The target is a bacterial single-stranded DNA-binding protein.

Target sequence: MRGYSKVIIMGNLTRDPELKYLPSGTAVTSFTVAVSRNYVLQSGEQREETSFFSVIVWGKQAENCNQFLKKGSPVFVDGRLRQRSWEDKDGQRRSVVEIVGFTVQFLGGRPSPEQEFEEQEEIPLPEEELPF

Starting binder sequence: DREEEILDNIVEMLKEFYPGMSDEEIRQMLIDNGREDAIDIYLDDKEYGYTPDMIAYFIVEWLKENQ

Here is the predicted structure of the unmutated complex.
């Protein structure tokens, strides 16, 4: 059976996004989302924990993310997990997990002033996740 | 030989990312950084349904992590 993953996160960018264009002209934007939570231990002690998730977005959404997001921007991301693995120079097996964003919603303030009047509320585009 | 065909496909996908490298140089770079890992990335991402552009990007990022 083919595996599947689904991830939904909401948080704030830790820095400005990075936009690249592939040789084909396809846009790719990456950014990191800080997700904080509070919880209470069985002892009654309160903790705050912040996690950092790498997100990659493609195509038009990548251009929109780079245009409308900046350090601190609140964001909602719906996507999939992807793991990459390698062997480092010391022979140790390393892996990281990143989120490939399917839908991104901009949750807070407006983008740059020049573009505020052209942006509409994000409308989730229908996009099928194709199982194999 | 199936793995050789897969490596040929990967090399073709990466040519525009490395315009100053020959096919043989790209192939050797893949082998040096982990032939089996490169093949696994290609097969897994293709099965998942990523486009050739996305797969190439992921392999290029993997190469950067190995260096």
């Amino acid at each position: 059976m083919r595996g599947y993953s689904k991830v939904i996160i909401m948080g704030n960018l830790t820095r400005d996004p990075e936009l690249k264009y592939l040789p084909s002209g396809t846009a790719v934007t990456s950014f990191t989302v800080a997700v904080s939570r509070n919880y209470v231990l069985q002892s009654g002690e309160q903790r705050e924990e912040t996690s950092f998730f790498s997100v990659i977005v493609w195509g038009k959404q990548a251009e929109n993310c780079n245009q409308f997001l900046k350090k601190g921007s609140p964001v909602f991301v719906d996507g999939r997990l992807r793991q990459r693995s390698w062997e480092d120079k010391d022979g140790q097996r390393r892996s990281v997990v990143e989120i490939v964003g399917f839908t991104v919603q901009f949750l807070g303030g407006r983008p740059s002033p020049e573009q505020e009047f052209e942006e509409q509320e994000e409308i989730p585009l229908p996009e099928e996740e194709l199982p194999f | 030989d199936r793995e050789e065909e897969i490596l040929d496909n990967i090399v073709e996908m990466l040519k525009e990312f490395y315009p100053g490298m020959s096919d043989e140089e790209i192939r050797q770079m893949l082998i040096d950084n982990g032939r089996e890992d490169a093949i696994d990335i290609y097969l897994d991402d293709k099965e998942y349904g990523y486009t050739p552009d996305m797969i190439a990007y992921f392999i290029v990022e993997w190469l950067k992590e190995n260096q």

All structures and binding effects here are model predictions, so experiments might show something different.

In this binder, leucine in place of Asp53 sharply reduces predicted binding compared with the starting design, our initial reference. Asp53, in helix 4, hydrogen bonds to the target's Ser24 and Thr26. Leucine cannot accept bonds from those hydroxyls, which probably explains why the variant finds no reliable placement. The aspartate stays.

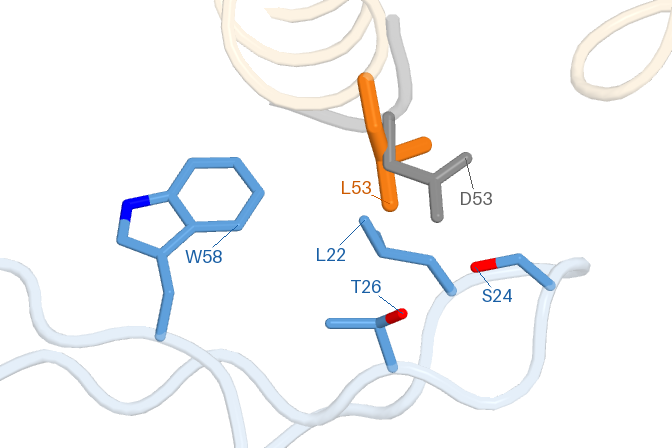
Leucine in place of Asp53 near target Leu22, Ser24, Thr26 and Trp58, with the old side chain gray, the new one orange and target residues blue. These views use one predicted model apiece and draw its polar contacts as dashes; only those that persist from model to model count as bonds in the text.

Next to the reference, the variant with lysine in place of Asp45 is predicted to bind far worse. This helix 3 aspartate forms a salt bridge with the target's Arg82, and lysine would set one positive charge against another. The modelled complex becomes uncertain, and the swap is dropped.

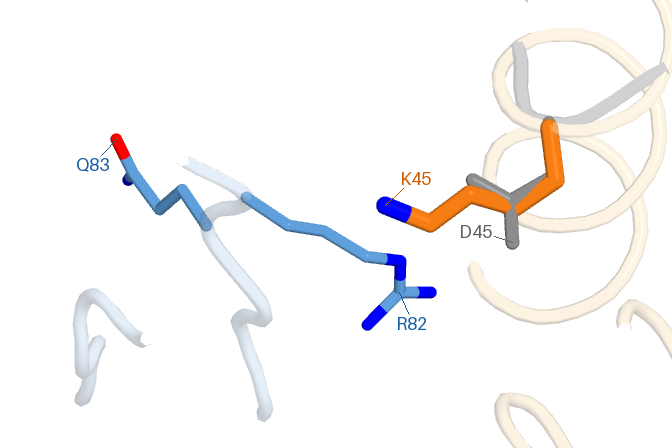
Lysine in place of Asp45, laid onto the reference pose, with target Arg82 and Gln83.

With leucine in place of Asp37, predicted binding deteriorates. Asp37, also in helix 3, pairs with Arg93 on a target strand. Leucine is similar in size but offers the arginine no charge, so the lost salt bridge is the likely reason the binder no longer docks convincingly. Asp37 is kept.

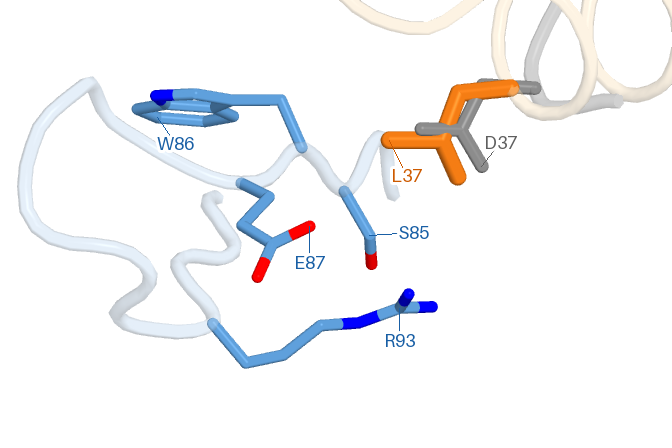
Leucine in place of Asp37, with target Ser85, Trp86, Glu87 and Arg93.

Isoleucine in place of Gly49 reduces expected binding and leaves the binder's position in doubt. Gly49 has no consistent contact with the target, so contacts don't explain this step. It lies in the loop between helices 3 and 4, which may need a backbone shape that glycine adopts easily and a branched residue does not. The reference is unchanged.

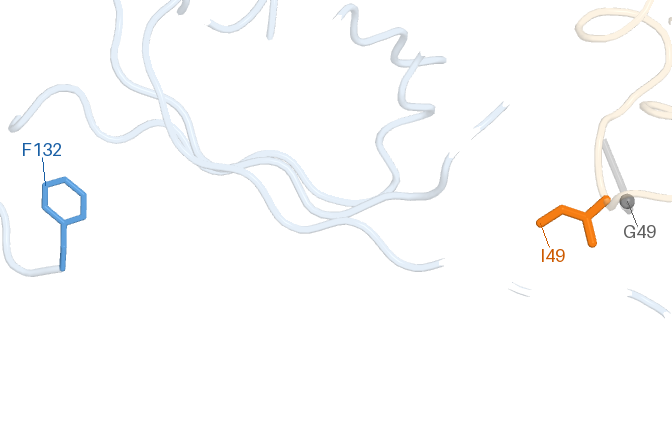
Isoleucine in place of Gly49, with target Phe132.

The variant with leucine in place of Tyr57 binds far worse than the reference in the prediction. From helix 4, Tyr57 rests against the target's Leu22, Val28 and Trp58. Leucine is hydrophobic too, but it presumably lacks the reach and flat face to cover that patch. No dependable arrangement emerges, and tyrosine remains.

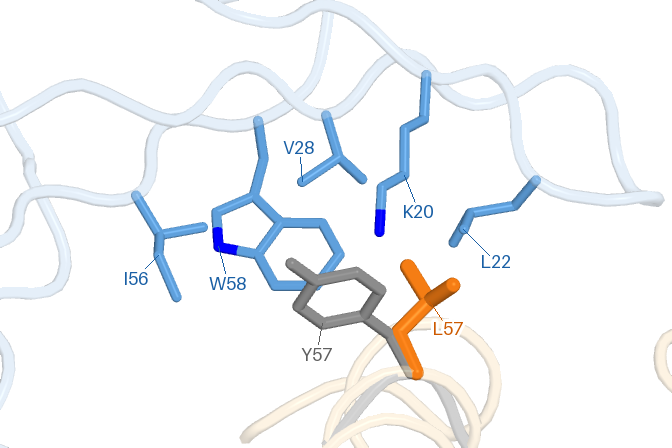
Leucine in place of Tyr57, superimposed on the reference pose, with target Lys20, Leu22, Val28, Ile56 and Trp58.

For aspartate in place of Glu47, computed binding stays about the same. The helix 3 glutamate lies against the target's Arg2, while the aspartate hydrogen bonds to that arginine through its own backbone. A shorter acid seems to be tolerated here, but without a gain the reference keeps Glu47.

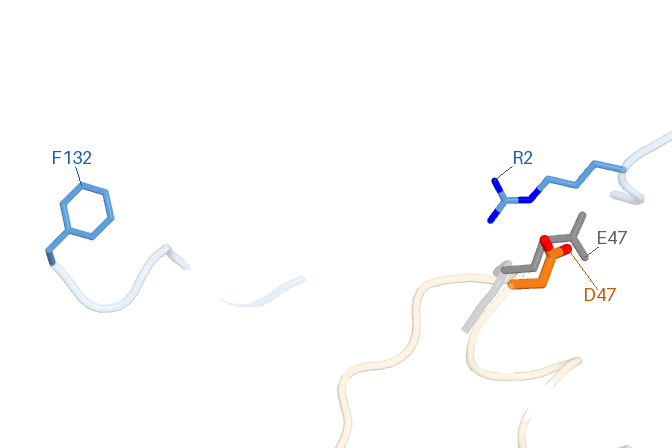
Aspartate in place of Glu47, with target Arg2 and Phe132.

In this binder, isoleucine in place of Phe58 lowers predicted binding. The binder's Phe58, in helix 4, touches the target's Trp58 and Arg82. An aromatic ring suits both an indole and an arginine's flat, charged end, and isoleucine probably serves neither as well. Its binding mode is unresolved, so the swap is set aside.

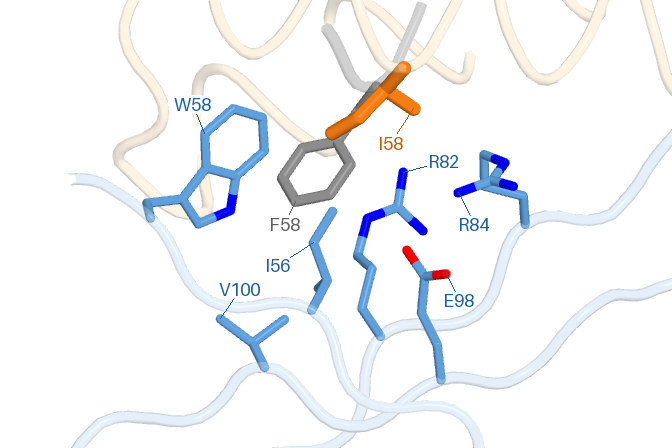
Isoleucine in place of binder Phe58, with target Ile56, Trp58, Arg82, Arg84, Glu98 and Val100.

Compared with the reference, the variant with glutamine in place of Asp45 is expected to bind much more weakly, again with no trustworthy placement. Glutamine is polar and would not repel the target's Arg82, yet it cannot replace the salt bridge. Taken with the lysine result, this suggests that the negative charge itself matters. Asp45 stays.

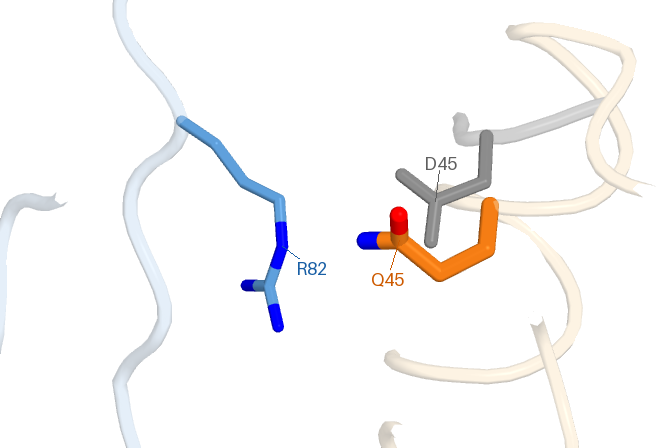
Glutamine in place of Asp45, with target Arg82.

With tyrosine in place of Glu65, predicted binding holds roughly level. Glu65, late in helix 4, makes a salt bridge with the target's Arg84 and leans on its Trp86. Tyrosine keeps only the tryptophan contact. Either the bridge contributes little or the ring makes up for it, and the swap is not carried forward.

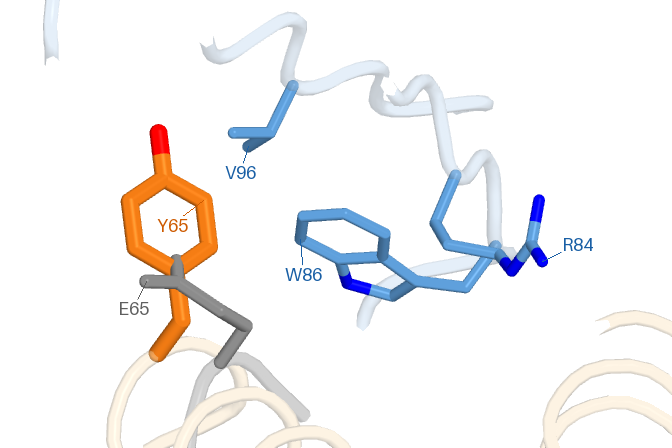
Tyrosine in place of Glu65, with target Arg84, Trp86 and Val96.

Tyrosine in place of Met54 greatly reduces modelled binding. This helix 4 methionine lies against the target's Trp58, which the binder's Tyr57 and Phe58 also touch. Another rigid ring may be too much for a space that a slim, flexible chain fits, though the variant's structure is too uncertain to confirm crowding. The swap is discarded.

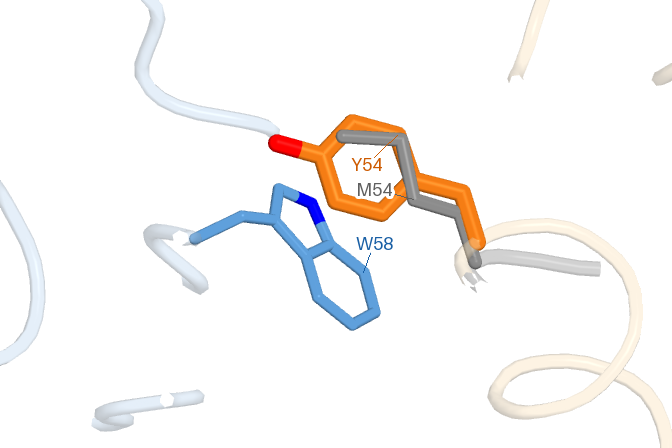
Tyrosine in place of Met54, with target Trp58.

Next to the reference, the variant with arginine in place of Glu61 is predicted to bind better. Glu61, in helix 4, forms a salt bridge with the target's Lys20, whereas arginine pairs with its Glu98 instead. The new positive charge also comes close to the target's Arg82 and Arg84, but the Glu98 bridge apparently outweighs that repulsion. Reversing a charge can work when another partner is within reach. This variant becomes the reference.

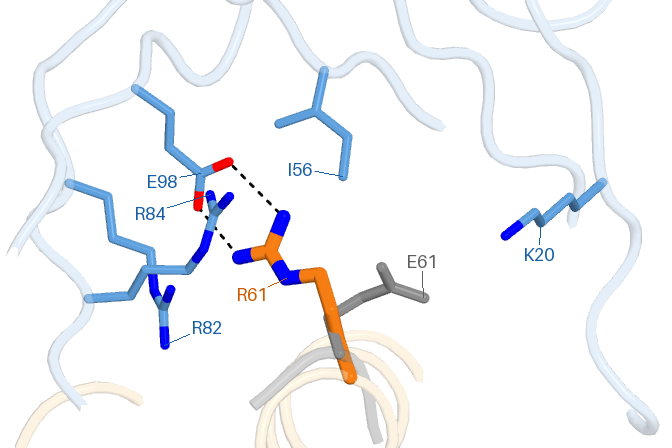
Arginine in place of Glu61, with target Lys20, Ile56, Arg82, Arg84 and Glu98.

With glutamine in place of Met54, predicted binding improves. Both side chains lie against the target's Trp58, so the contacts don't reveal the source of the gain. Unlike the tyrosine tried earlier, glutamine keeps methionine's slender shape, and its polar tip may be more comfortable if partly exposed to water. Gln54 joins Arg61 in the reference.

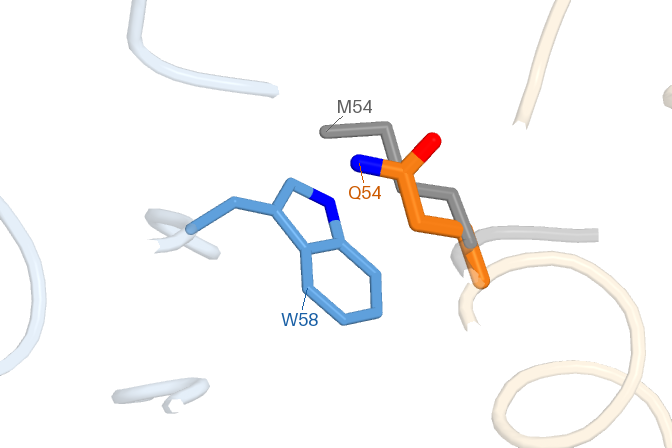
Glutamine in place of Met54, with target Trp58.

In this binder, methionine in place of Val60 hardly alters expected binding. Although position 60 is in helix 4, next to Arg61, neither side chain makes lasting contact with the target. The extra length seems to find nothing to engage, and valine is retained.

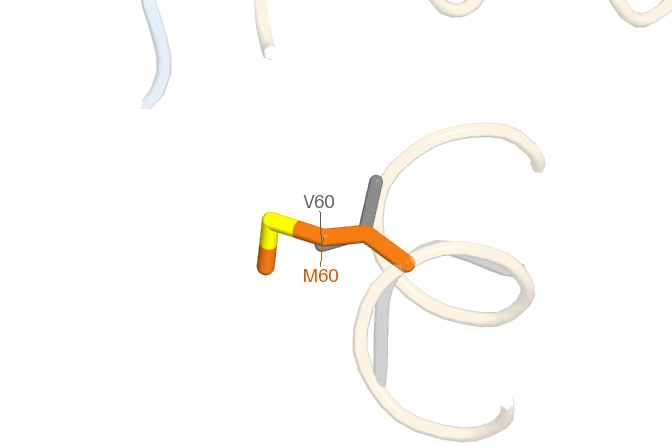
Methionine in place of Val60, with no target residue near enough to be drawn.

The variant with tyrosine in place of Glu47 is computed to bind far worse than the reference. In the current complex, Glu47 lies against the target's Arg2 and holds it with both a salt bridge and a backbone hydrogen bond. Tyrosine yields no settled binding mode. Since aspartate was tolerated, the lost charge, the added bulk or both are the likely trouble. Glu47 stays.

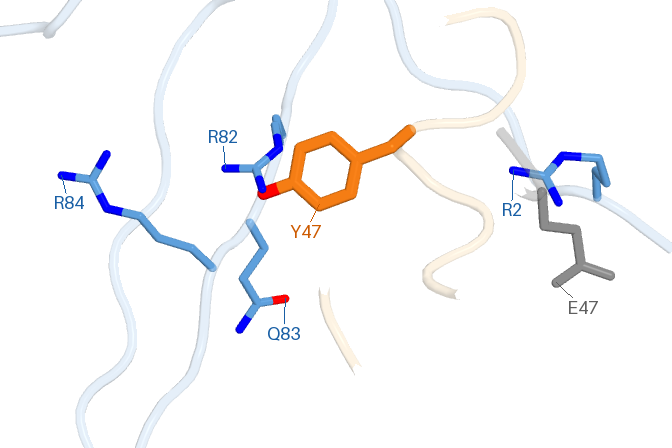
Tyrosine in place of Glu47, laid onto the reference pose, with target Arg2, Arg82, Gln83 and Arg84.

With alanine in place of Tyr57, predicted binding deteriorates steeply. The tyrosine now covers the target's Ile56 as well as Leu22, Val28 and Trp58, and a methyl group would leave most of that surface bare. As with leucine, the binder cannot be placed reliably, which points to the large ring as an anchor. It is kept.

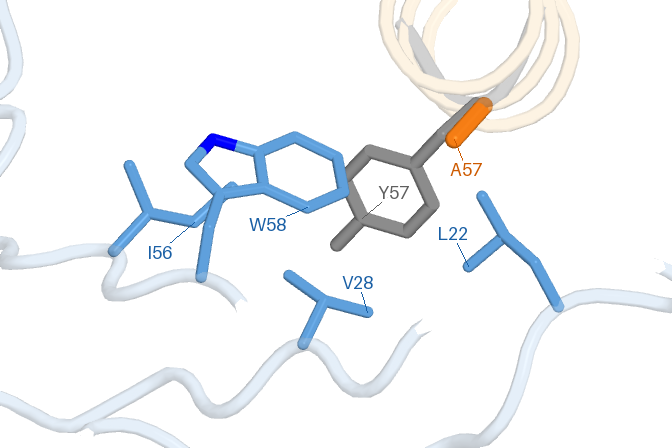
Alanine in place of Tyr57, superimposed on the reference pose, with target Leu22, Val28, Ile56 and Trp58.

Glutamine in place of Lys64 does not appreciably change modelled binding. In the starting design this helix 4 lysine sat near the like charge of the target's Lys20, but in the current reference it has no regular target contact, and neither does glutamine. There is probably little repulsion left to relieve, and Lys64 remains.

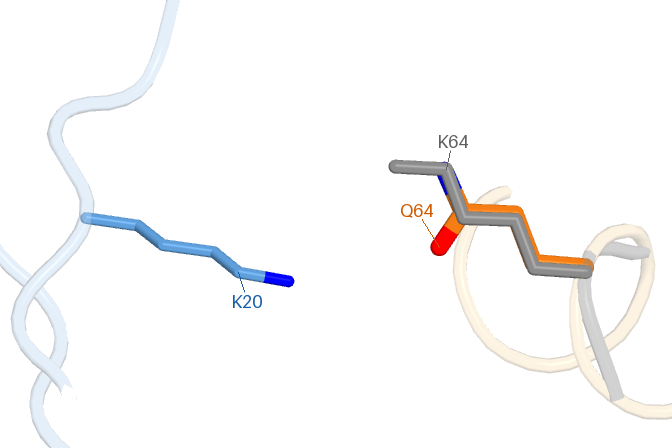
Glutamine in place of Lys64, with target Lys20.

Next to the reference, the variant with isoleucine in place of Lys46 is expected to bind about equally well. Its helix 3 neighbors Asp45 and Glu47 both engage target arginines, but position 46 makes no persistent contact with either side chain in place. That probably explains why losing the charge matters so little. The swap is not adopted.

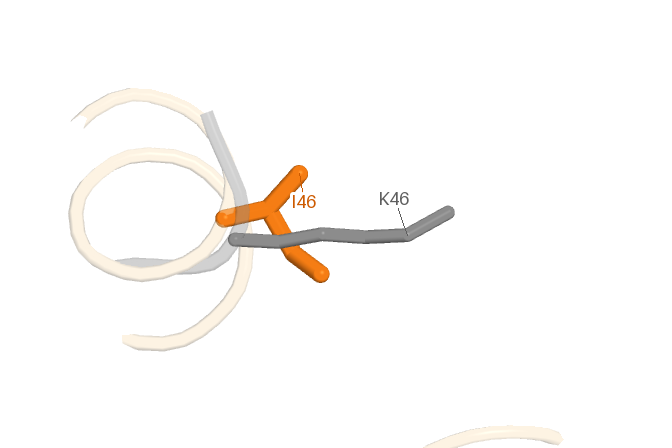
Isoleucine in place of Lys46, with no target residue within drawing distance.

For aspartate in place of Tyr48, predicted binding improves. Tyr48, at the end of helix 3, rests on the target's Arg80 and hydrogen bonds to it. Aspartate gives up the packing and bonds to Arg80 through its backbone. It shows no salt bridge at this step, but another negative charge plausibly suits such an arginine-rich surface. Asp48 is carried into the reference.

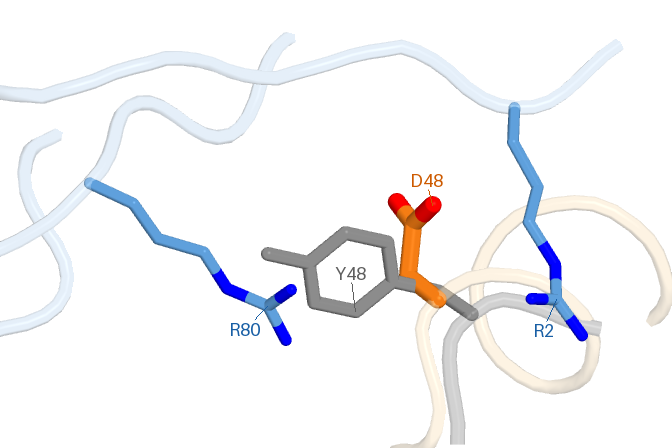
Aspartate in place of Tyr48, with target Arg2 and Arg80.

In this binder, phenylalanine in place of Tyr50 boosts predicted binding. Tyr50, in the loop before helix 4, touches the target's Arg80, Arg82 and Val100 and hydrogen bonds to Arg80. Phenylalanine keeps only the Arg82 and Val100 contacts, so no added contact explains the gain. Perhaps the ring sits better without a hydroxyl, whose bond may not repay the cost of shedding water. The swap is kept.

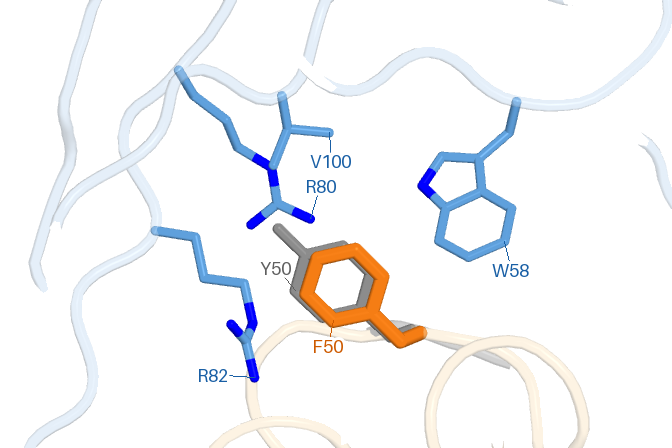
Phenylalanine in place of Tyr50, with target Trp58, Arg80, Arg82 and Val100.

That makes the best design the one carrying Asp48, Phe50, Gln54 and Arg61. It is predicted to bind far better than the starting design, and its interface is modelled with confidence.

Final binder sequence: DREEEILDNIVEMLKEFYPGMSDEEIRQMLIDNGREDAIDIYLDDKEDGFTPDQIAYFIVRWLKENQ

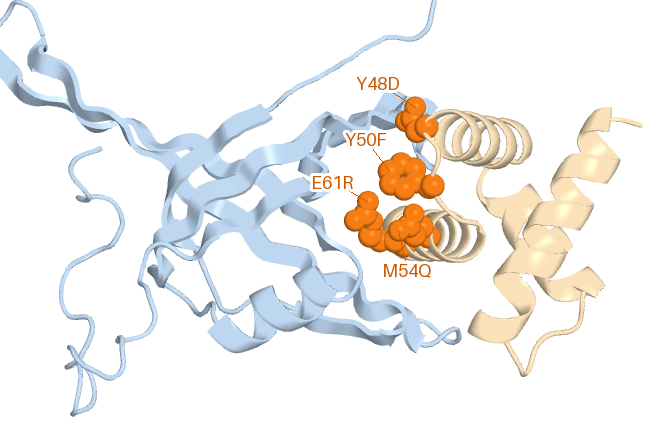
The whole final complex, with the target pale blue, the binder pale orange and side chains that differ from the start as orange spheres.

So what does this target want? The predictions favor aromatic rings over its hydrophobic strand surface: binder Tyr57 across target Leu22, Val28, Ile56 and Trp58, and binder Phe58 against target Ile56, Trp58 and Arg82. Nearby they prefer phenylalanine at binder position 50, on target Arg82 and Val100, and a slender glutamine at 54, on target Trp58. Binder Asp53 supplies hydrogen bonds to target Ser24 and Thr26.

They also favor acids along helix 3, facing the target's arginines. In the final model, binder Asp37 pairs with target Arg93, Asp45 with Arg82 and Arg84, Glu47 with Arg2, and Asp48 with Arg84. Binder position 61 does better with arginine, which reaches the target's Glu98. The binder's Glu16 and Phe17 also touch the target around Pro23, its Asp44 meets Arg84, and its Trp62 and Asn66 meet Trp86, but these binder positions are untested.

The predictions argue against removing the negative charge at binder positions 37, 45, 47 or 53, trading the rings at 57 or 58 for smaller aliphatic side chains, putting a bulky ring at 54, or replacing Gly49 with a branched residue. Positions 46, 60, 64 and 65 each tolerate the one swap tried, with no clear gain in predicted binding.